The target was the phosphate ABC transporter substrate-binding protein of an uncultured Pseudoteredinibacter species.

Target sequence: MFKKLSLIAATIAAFSSSACFADLAVITHPSASINASKAEVSALFLGKSKSLGGQKLTPIDQEEGSPSRDQFYQLLSNKNPSQLNAYWARIVFTGKGQPPKALMDDSEVKEFVASNTDSIAYIDSGEVDDSVKVIMTVK

Starting nanobody, numbered sequentially along the chain: EVQLVESGGGLVQTGGSLRLSCTASGSISRYILMGWYRQVPGTQYELVAGILSADDNLYEDSVKGRFTISRDNAKNTLYLQMNSLKPEDTGMYYCAGLGRNLRIESWGQGTQVTVSS

A model of the two together, with the target as the first chain:
């Protein structure tokens, strides 16, 4: 029984391989009207551009260790956490820019975006509510 | 707190060479990037060179091809080999370490480099 239950538990763990939370929502204030590609959103968060769809937007990041952060940069920019840190280290060290302001998690960035008309962030799609507008879903 | 101490500066003639060392009181593997800045008399601080890994370096344009940065994590030491020195390279050279928080966490006291005509 214990060995069979251990195999069943391992099978359940394999099926629940954390990948079940894949969908991300890119969010803005409800007043925003933005149409943008995945590449344009990536460029904004990497500091390669300052506007999206003709509108100047401030990207709001999440702190290192946030699952949504790791997923966002992997999906939009093909950067793992080490690659992302190296990217910003070079820009900061050469004085060419700064990474976006970072808040703790999905909840904090959602609250910020709901109160700041010129901001853009990302959260788990399951955390979306009426306080923010989704401009794209990334899978 | 990690302390950085530079050494190897001095007086050298144009065309000469110097090797700077920056020795840390603790592990330099804590830094995502280490590098050298300089303050040339009458100017602001400027980047000279930086290193993330053996294959991932950056150089200010005026030193590219003449200077080589390297690090030895086992010795907790950063190096700057400076060849074909010019009077314009004269200045105080500082070692700096950029932490994972993307801020300079450590900054040395500097070593003077003087290149005579």
């Amino acid at each position: 029984m214990f060995k069979k239950l251990s195999l069943i538990a391992a099978t359940i763990a394999a099926f629940s391989s954390s990948a079940c939370f894949a969908d991300l929502a890119v969010i803005t204030h409800p007043s925003a009207s933005i149409n943008a590609s995945k590449a344009e959103v990536s460029a904004l968060f990497l500091g390669k551009s300052k506007s999206l769809g003709g509108q100047k937007l401030t990207p709001i990041d999440q702190e290192e260790g946030s699952p949504s952060r790791d997923q966002f940069y992997q999906l939009l920019s093909n950067k793992n956490p080490s690659q992302l840190n190296a990217y910003w280290a070079r820009i900061v060290f050469t004085g060419k820019g700064q990474p976006p302001k970072a808040l703790m998690d999905d909840s904090e960035v959602k609250e910020f975006v709901a109160s700041n008309t010129d901001s853009i962030a990302y959260i788990d799609s399951g955390e979306v509510d009426d306080s923010v507008k989704v401009i794209m879903t990334v899978k | 707190e990690v302390q950085l101490v530079e050494s190897g500066g001095g007086l050298v003639q144009t065309g000469g060479s110097l090797r700077l060392s920056c020795t840390a009181s603790g592990s330099i593997s804590r830094y995502i990037l280490m590098g050298w800045y300089r303050q040339v008399p009458g100017t602001q601080y400027e980047l000279v060179a930086g290193i993330l890994s053996a294959d991932d370096n950056l150089y200010e344009d005026s030193v590219k091809g003449r200077f080589t940065i390297s690090r030895d994590n086992a010795k907790n030491t950063l190096y700057l080999q400076m060849n074909s020195l010019k009077p314009e390279d004269t200045g105080m050279y500082y070692c700096a370490g950029l932490g994972r928080n993307l801020r300079i966490e450590s900054w040395g006291q500097g070593t003077q480099v003087t290149v005579s005509s």

All structures and binding effects described here were computed, and none was measured.

The first design, L33Y+D56Y+R100Y, was predicted to bind far less tightly than the starting nanobody, which remained the reference. Binder L33 in CDR1 had rested against target A89 and F93, while D56 in CDR2 and R100 in CDR3 had formed salt bridges with target R90 and E64, respectively. The tyrosines removed both charges and added bulk at position 33, but the variant could not be placed reliably on the target, leaving the cause unresolved.

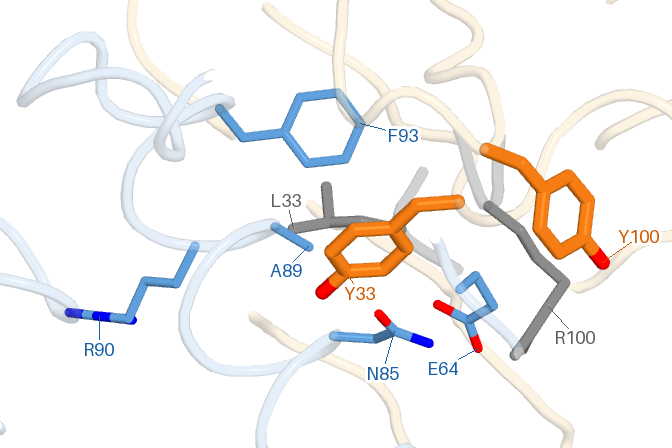
L33Y and R100Y near target E64, A89 and F93, with old side chains gray, new ones orange and target residues blue. Throughout, dashed lines are the polar contacts of just the one model drawn; some don't hold up in repeat predictions, and the text doesn't count them.

Taken on its own, L58F in CDR2 appeared to favor binding in the model, and it became the reference. The leucine had contacted only target R90, whereas phenylalanine also reached F93 and T94, and binder A96 gained contact with F93. The broader nonpolar ring probably covered more of this face of the target helix.

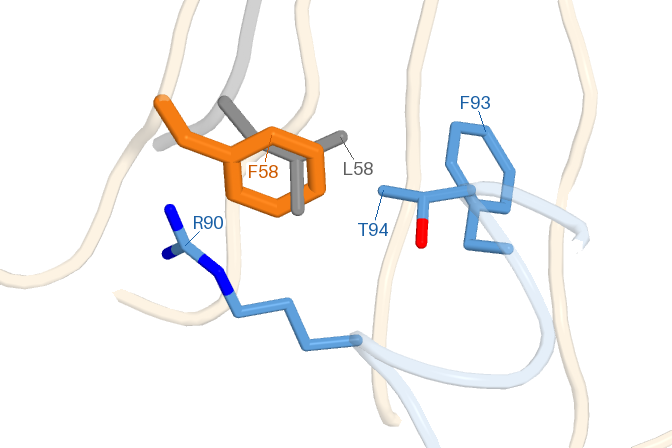
L58F beside target R90, F93 and T94.

Carrying L33S+F58W+L98I, the modelled complex appeared less stable than the reference, and the design was set aside. S33 kept target F93 but lost A89, and W58 retained only R90. In CDR3, I98 added target V92 and F93 to the A89 contact of its predecessor. The binder shifted, moving its L52 onto target A89 and F93 and its I32 and L102 off A89. The nonpolar coverage lost at positions 33 and 58 may have outweighed the gains.

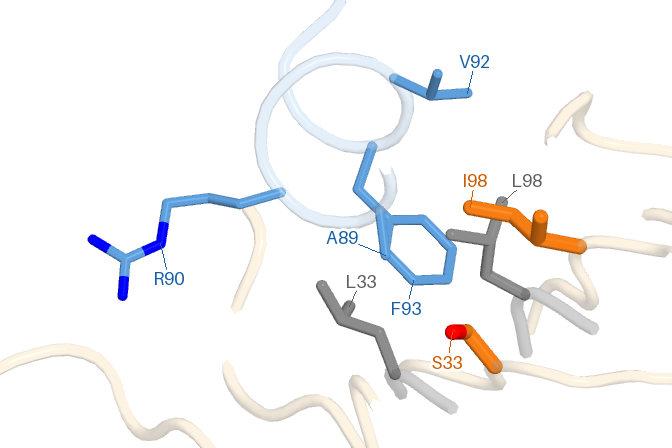
L98I and L33S with target A89, R90, V92 and F93.

According to the model, L33I+N57D+L98F likely diminished binding greatly, so the reference stood. I33 preserved the contacts with target A89 and F93, and D57 in CDR2, like the asparagine, only grazed target R90. F98 extended from target A89 to V92 and F93, while binder A96 lost F93. These contacts did not explain so large a decline.

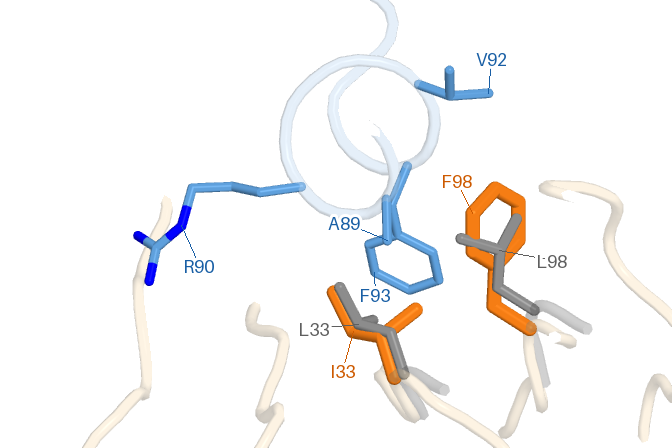
L33I and L98F with target A89, R90, V92 and F93.

When L33F+G50I was introduced, the predicted verdict was severe impairment, and neither substitution was kept. F33 added target N85 to A89 and F93, and I50 pressed against R90 and F93 where the CDR2 glycine had only brushed F93. The binder moved, gaining contacts through L98 and a hydrogen bond from R103 to target Q98. However, its I32 left target N85 and A89, and its F58 left F93. The added bulk may have displaced neighbors that were already well seated.

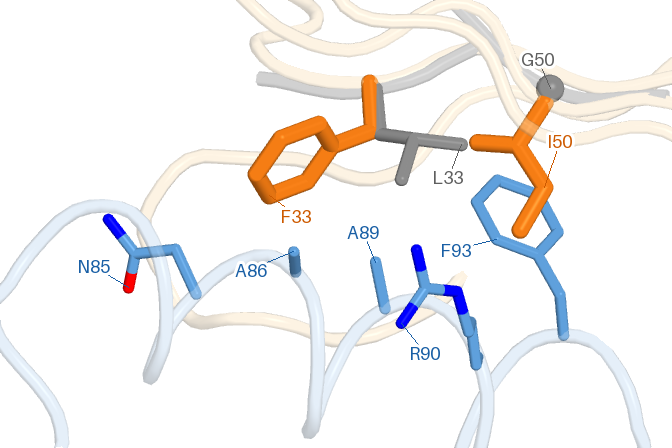
L33F and G50I near target N85, A89, R90 and F93, with the old binder laid onto the new pose.

The L33V+F58Y+L102I variant was expected to bind much less tightly than the reference and was discarded. The shorter V33 lost target A89, while Y58 lost F93 and merely skimmed R90 and T94. In CDR3, I102 kept target W88 and exchanged A89 for N85, V92 and P99. The tyrosine hydroxyl may have been poorly accommodated where phenylalanine had fitted, although its effect was not isolated.

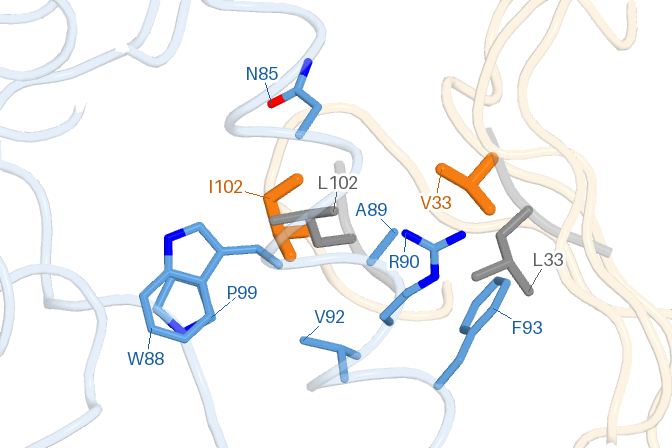
L102I and L33V among target N85, W88, A89, V92, F93 and P99.

Taken together, the CDR3 substitutions A96T+L98M appeared neutral for predicted binding, leaving the reference unchanged. T96 weakened the alanine's contact with target F93, whereas the flexible M98 reached V92 and F93 as well as A89. Binder I104 also met F93, and the backbone of binder R100 formed a hydrogen bond with target N85. Gains and losses may have cancelled.

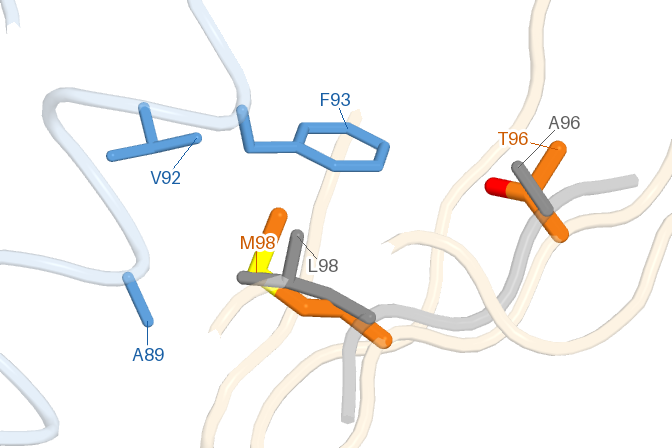
L98M and A96T beside target A89, V92 and F93.

With L52Y+D56N+L102F, the computed complex appeared about as stable as the reference, which was retained. Y52 in CDR2 kept the leucine's contact with target A86, adding N85 and a hydrogen bond to the backbone of S82. F102 spread from target W88 and A89 to N85, V92 and P99. Binder D56 had only grazed target R90 in this reference, and N56 similarly grazed A86. The wider contact brought no evident benefit.

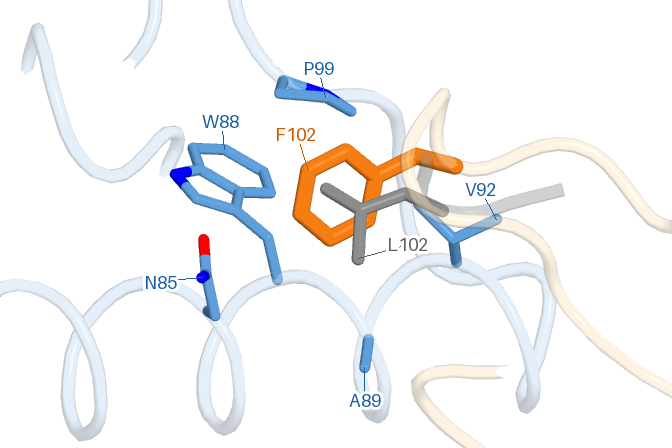
L102F among target N85, W88, A89, V92 and P99.

The model indicated that L98V+R100K+E105D, all in CDR3, likely enhanced binding, and this design, still carrying L58F, became the reference. V98 added target F93 to A89. K100 lightly touched target E64, whereas R100 had held no steady contact in the preceding reference, and position 105 made no lasting contact with either residue in place. Binder L33 gained target R90, while binder L47 and A96 lost T94 and F93, respectively. The compact valine may have let the helix settle better, but no single substitution could be credited.

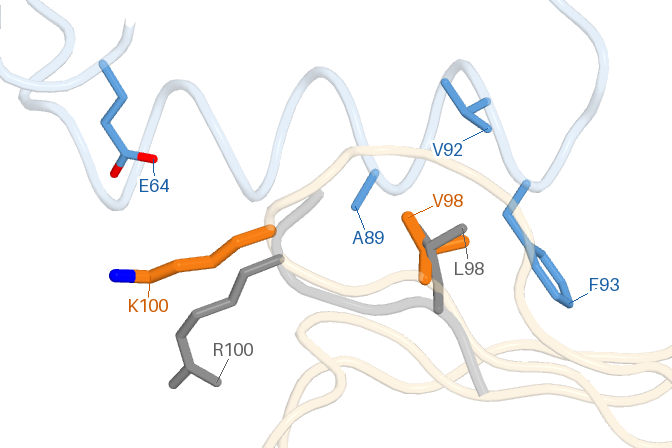
L98V and R100K with target E64, A89, V92 and F93.

On introduction of G35F+F58V, the prediction was a large impairment of binding, and the pair was dropped. Binder G35 in CDR1 had lain at the edge of target F93, and F58 had spanned R90, F93 and T94. No dependable arrangement of the new complex emerged. A ring in place of glycine may have crowded the site, while valine probably lacked the reach of phenylalanine.

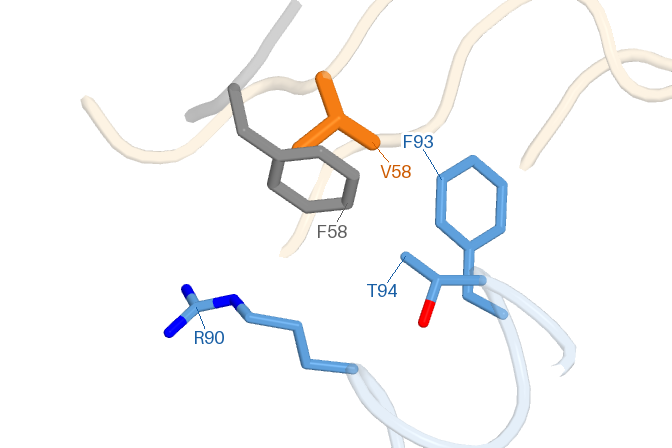
F58V beside target R90, F93 and T94.

The L52T+D56N+L102A variant was predicted to bind far more weakly than the reference and was not carried forward. In the reference, binder L52 contacted target A86, D56 formed a salt bridge with R90, and L102 lay against W88, A89 and P99. The variant's position on the target was too uncertain to assign contacts. Removing a charge along with nonpolar surface from two loops plausibly left too little to hold it.

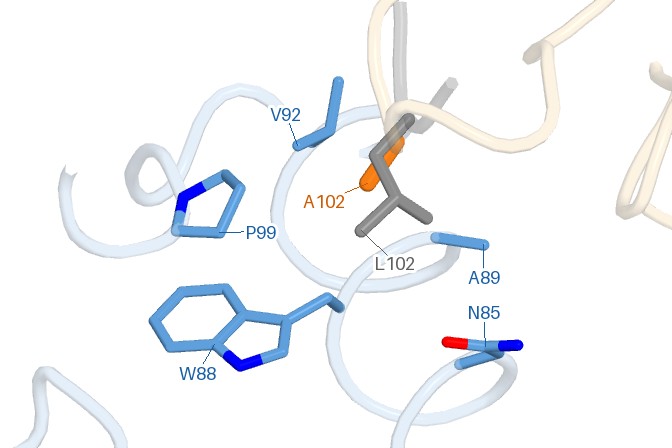
L102A among target N85, W88, A89, V92 and P99.

By itself, G50S appeared to disfavor binding in the model, so glycine was retained. Serine made fuller contact with target F93 than glycine had, and binder A96 regained F93, but binder F58 lost R90, F93 and T94 altogether. As with the isoleucine design, this suggested that a side chain at position 50 interfered with the seating of F58.

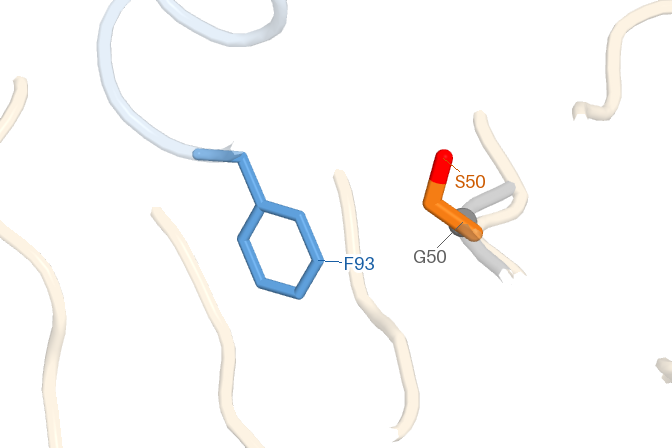
G50S beside target F93.

Bearing L33V+D56N+F58Y, the predicted complex appeared less stable than the reference, which again stood. V33 maintained the leucine's contacts with target A89, R90 and F93. The uncharged N56, however, lost the salt bridge to R90, Y58 held none of the phenylalanine's contacts, and binder L52 moved from target A86 to R90. Since D56N had also occurred in a neutral design, the tyrosine seemed the likelier liability of the two CDR2 substitutions.

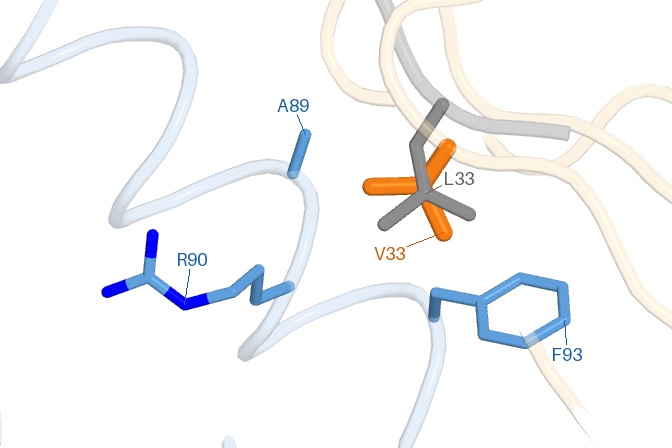
L33V beside target A89, R90 and F93.

By the model's account, L52V+L102F likely strengthened binding, and both substitutions entered the reference. V52 kept the contact with target A86, while F102 added N85 to the leucine's W88, A89 and P99. Binder V98 gained target V92, although the salt bridge between binder D56 and target R90 was lost. An aromatic ring plausibly suited the flat surfaces of tryptophan and proline, but L102F had earlier been part of a neutral design, so any benefit seemed to depend on the accompanying residues.

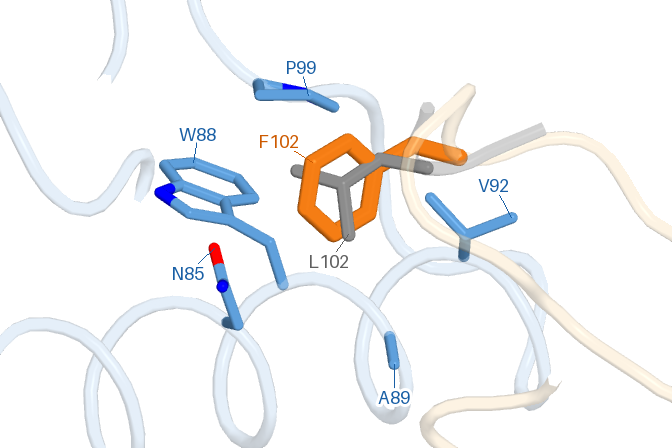
L102F with target N85, W88, A89, V92 and P99.

When V52E+F58V+R103Q was introduced, the computed verdict was a marked impairment, and the reference was kept. E52 traded the contact with target A86 for a salt bridge to R90. Q103 in CDR3 formed a hydrogen bond with target Q98, where arginine had only brushed V92. V58 retained R90 but lost F93 and T94, and binder I104 also lost F93. The new polar bonds apparently could not replace the nonpolar contacts given up.

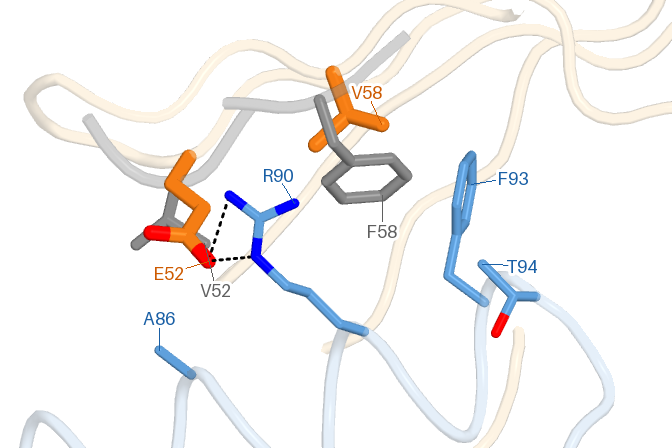
F58V and V52E with target A86, R90, F93 and T94.

The best design overall carried L52V+L58F+L98V+R100K+L102F+E105D. It was predicted to bind far better than the starting nanobody, and its interface was modelled with confidence.

Final sequence: EVQLVESGGGLVQTGGSLRLSCTASGSISRYILMGWYRQVPGTQYELVAGIVSADDNFYEDSVKGRFTISRDNAKNTLYLQMNSLKPEDTGMYYCAGVGKNFRIDSWGQGTQVTVSS

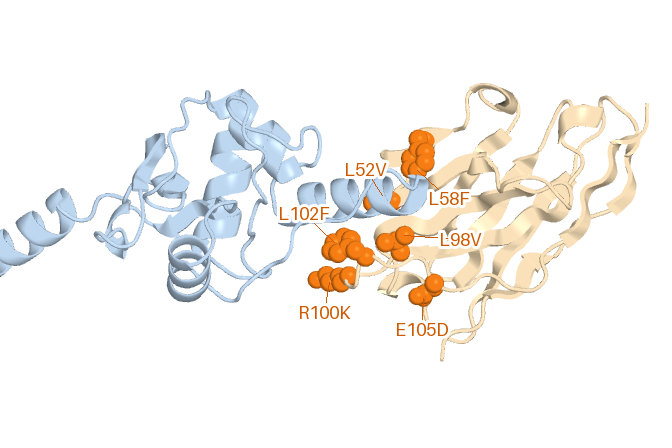
The whole final complex, with the target pale blue, the binder pale orange and side chains that differ from the start as orange spheres.

The predictions favored a largely nonpolar binder surface fitted to the target's helical stretch from N85 to T94. Target F93 was its center, surrounded by binder L33, F58, V98 and I104 and by framework residues L47 and Y37, the latter also hydrogen bonding to the F93 backbone. Phenylalanine at binder position 58 had the clearest support, as the only improvement made by a lone substitution. The other preferences emerged in combinations: compact valines at 52 and 98, phenylalanine at 102 against target W88 and P99, and lysine at 100, which formed a salt bridge with target E64 in the final complex. The unchanged binder I32 covered target N85 and A89.

The predictions also favored keeping leucine at binder position 33 and glycine at 50, and possibly glycine at 35. Every design that altered one of these, or replaced F58 with tryptophan, tyrosine or valine, fared worse, although only G50S was tested alone. The salt bridge to target R90 appeared dispensable, and extra contacts alone did not ensure improvement. Above all, the predictions argued against adding bulk or polar bonds at the expense of the close nonpolar fit around target F93.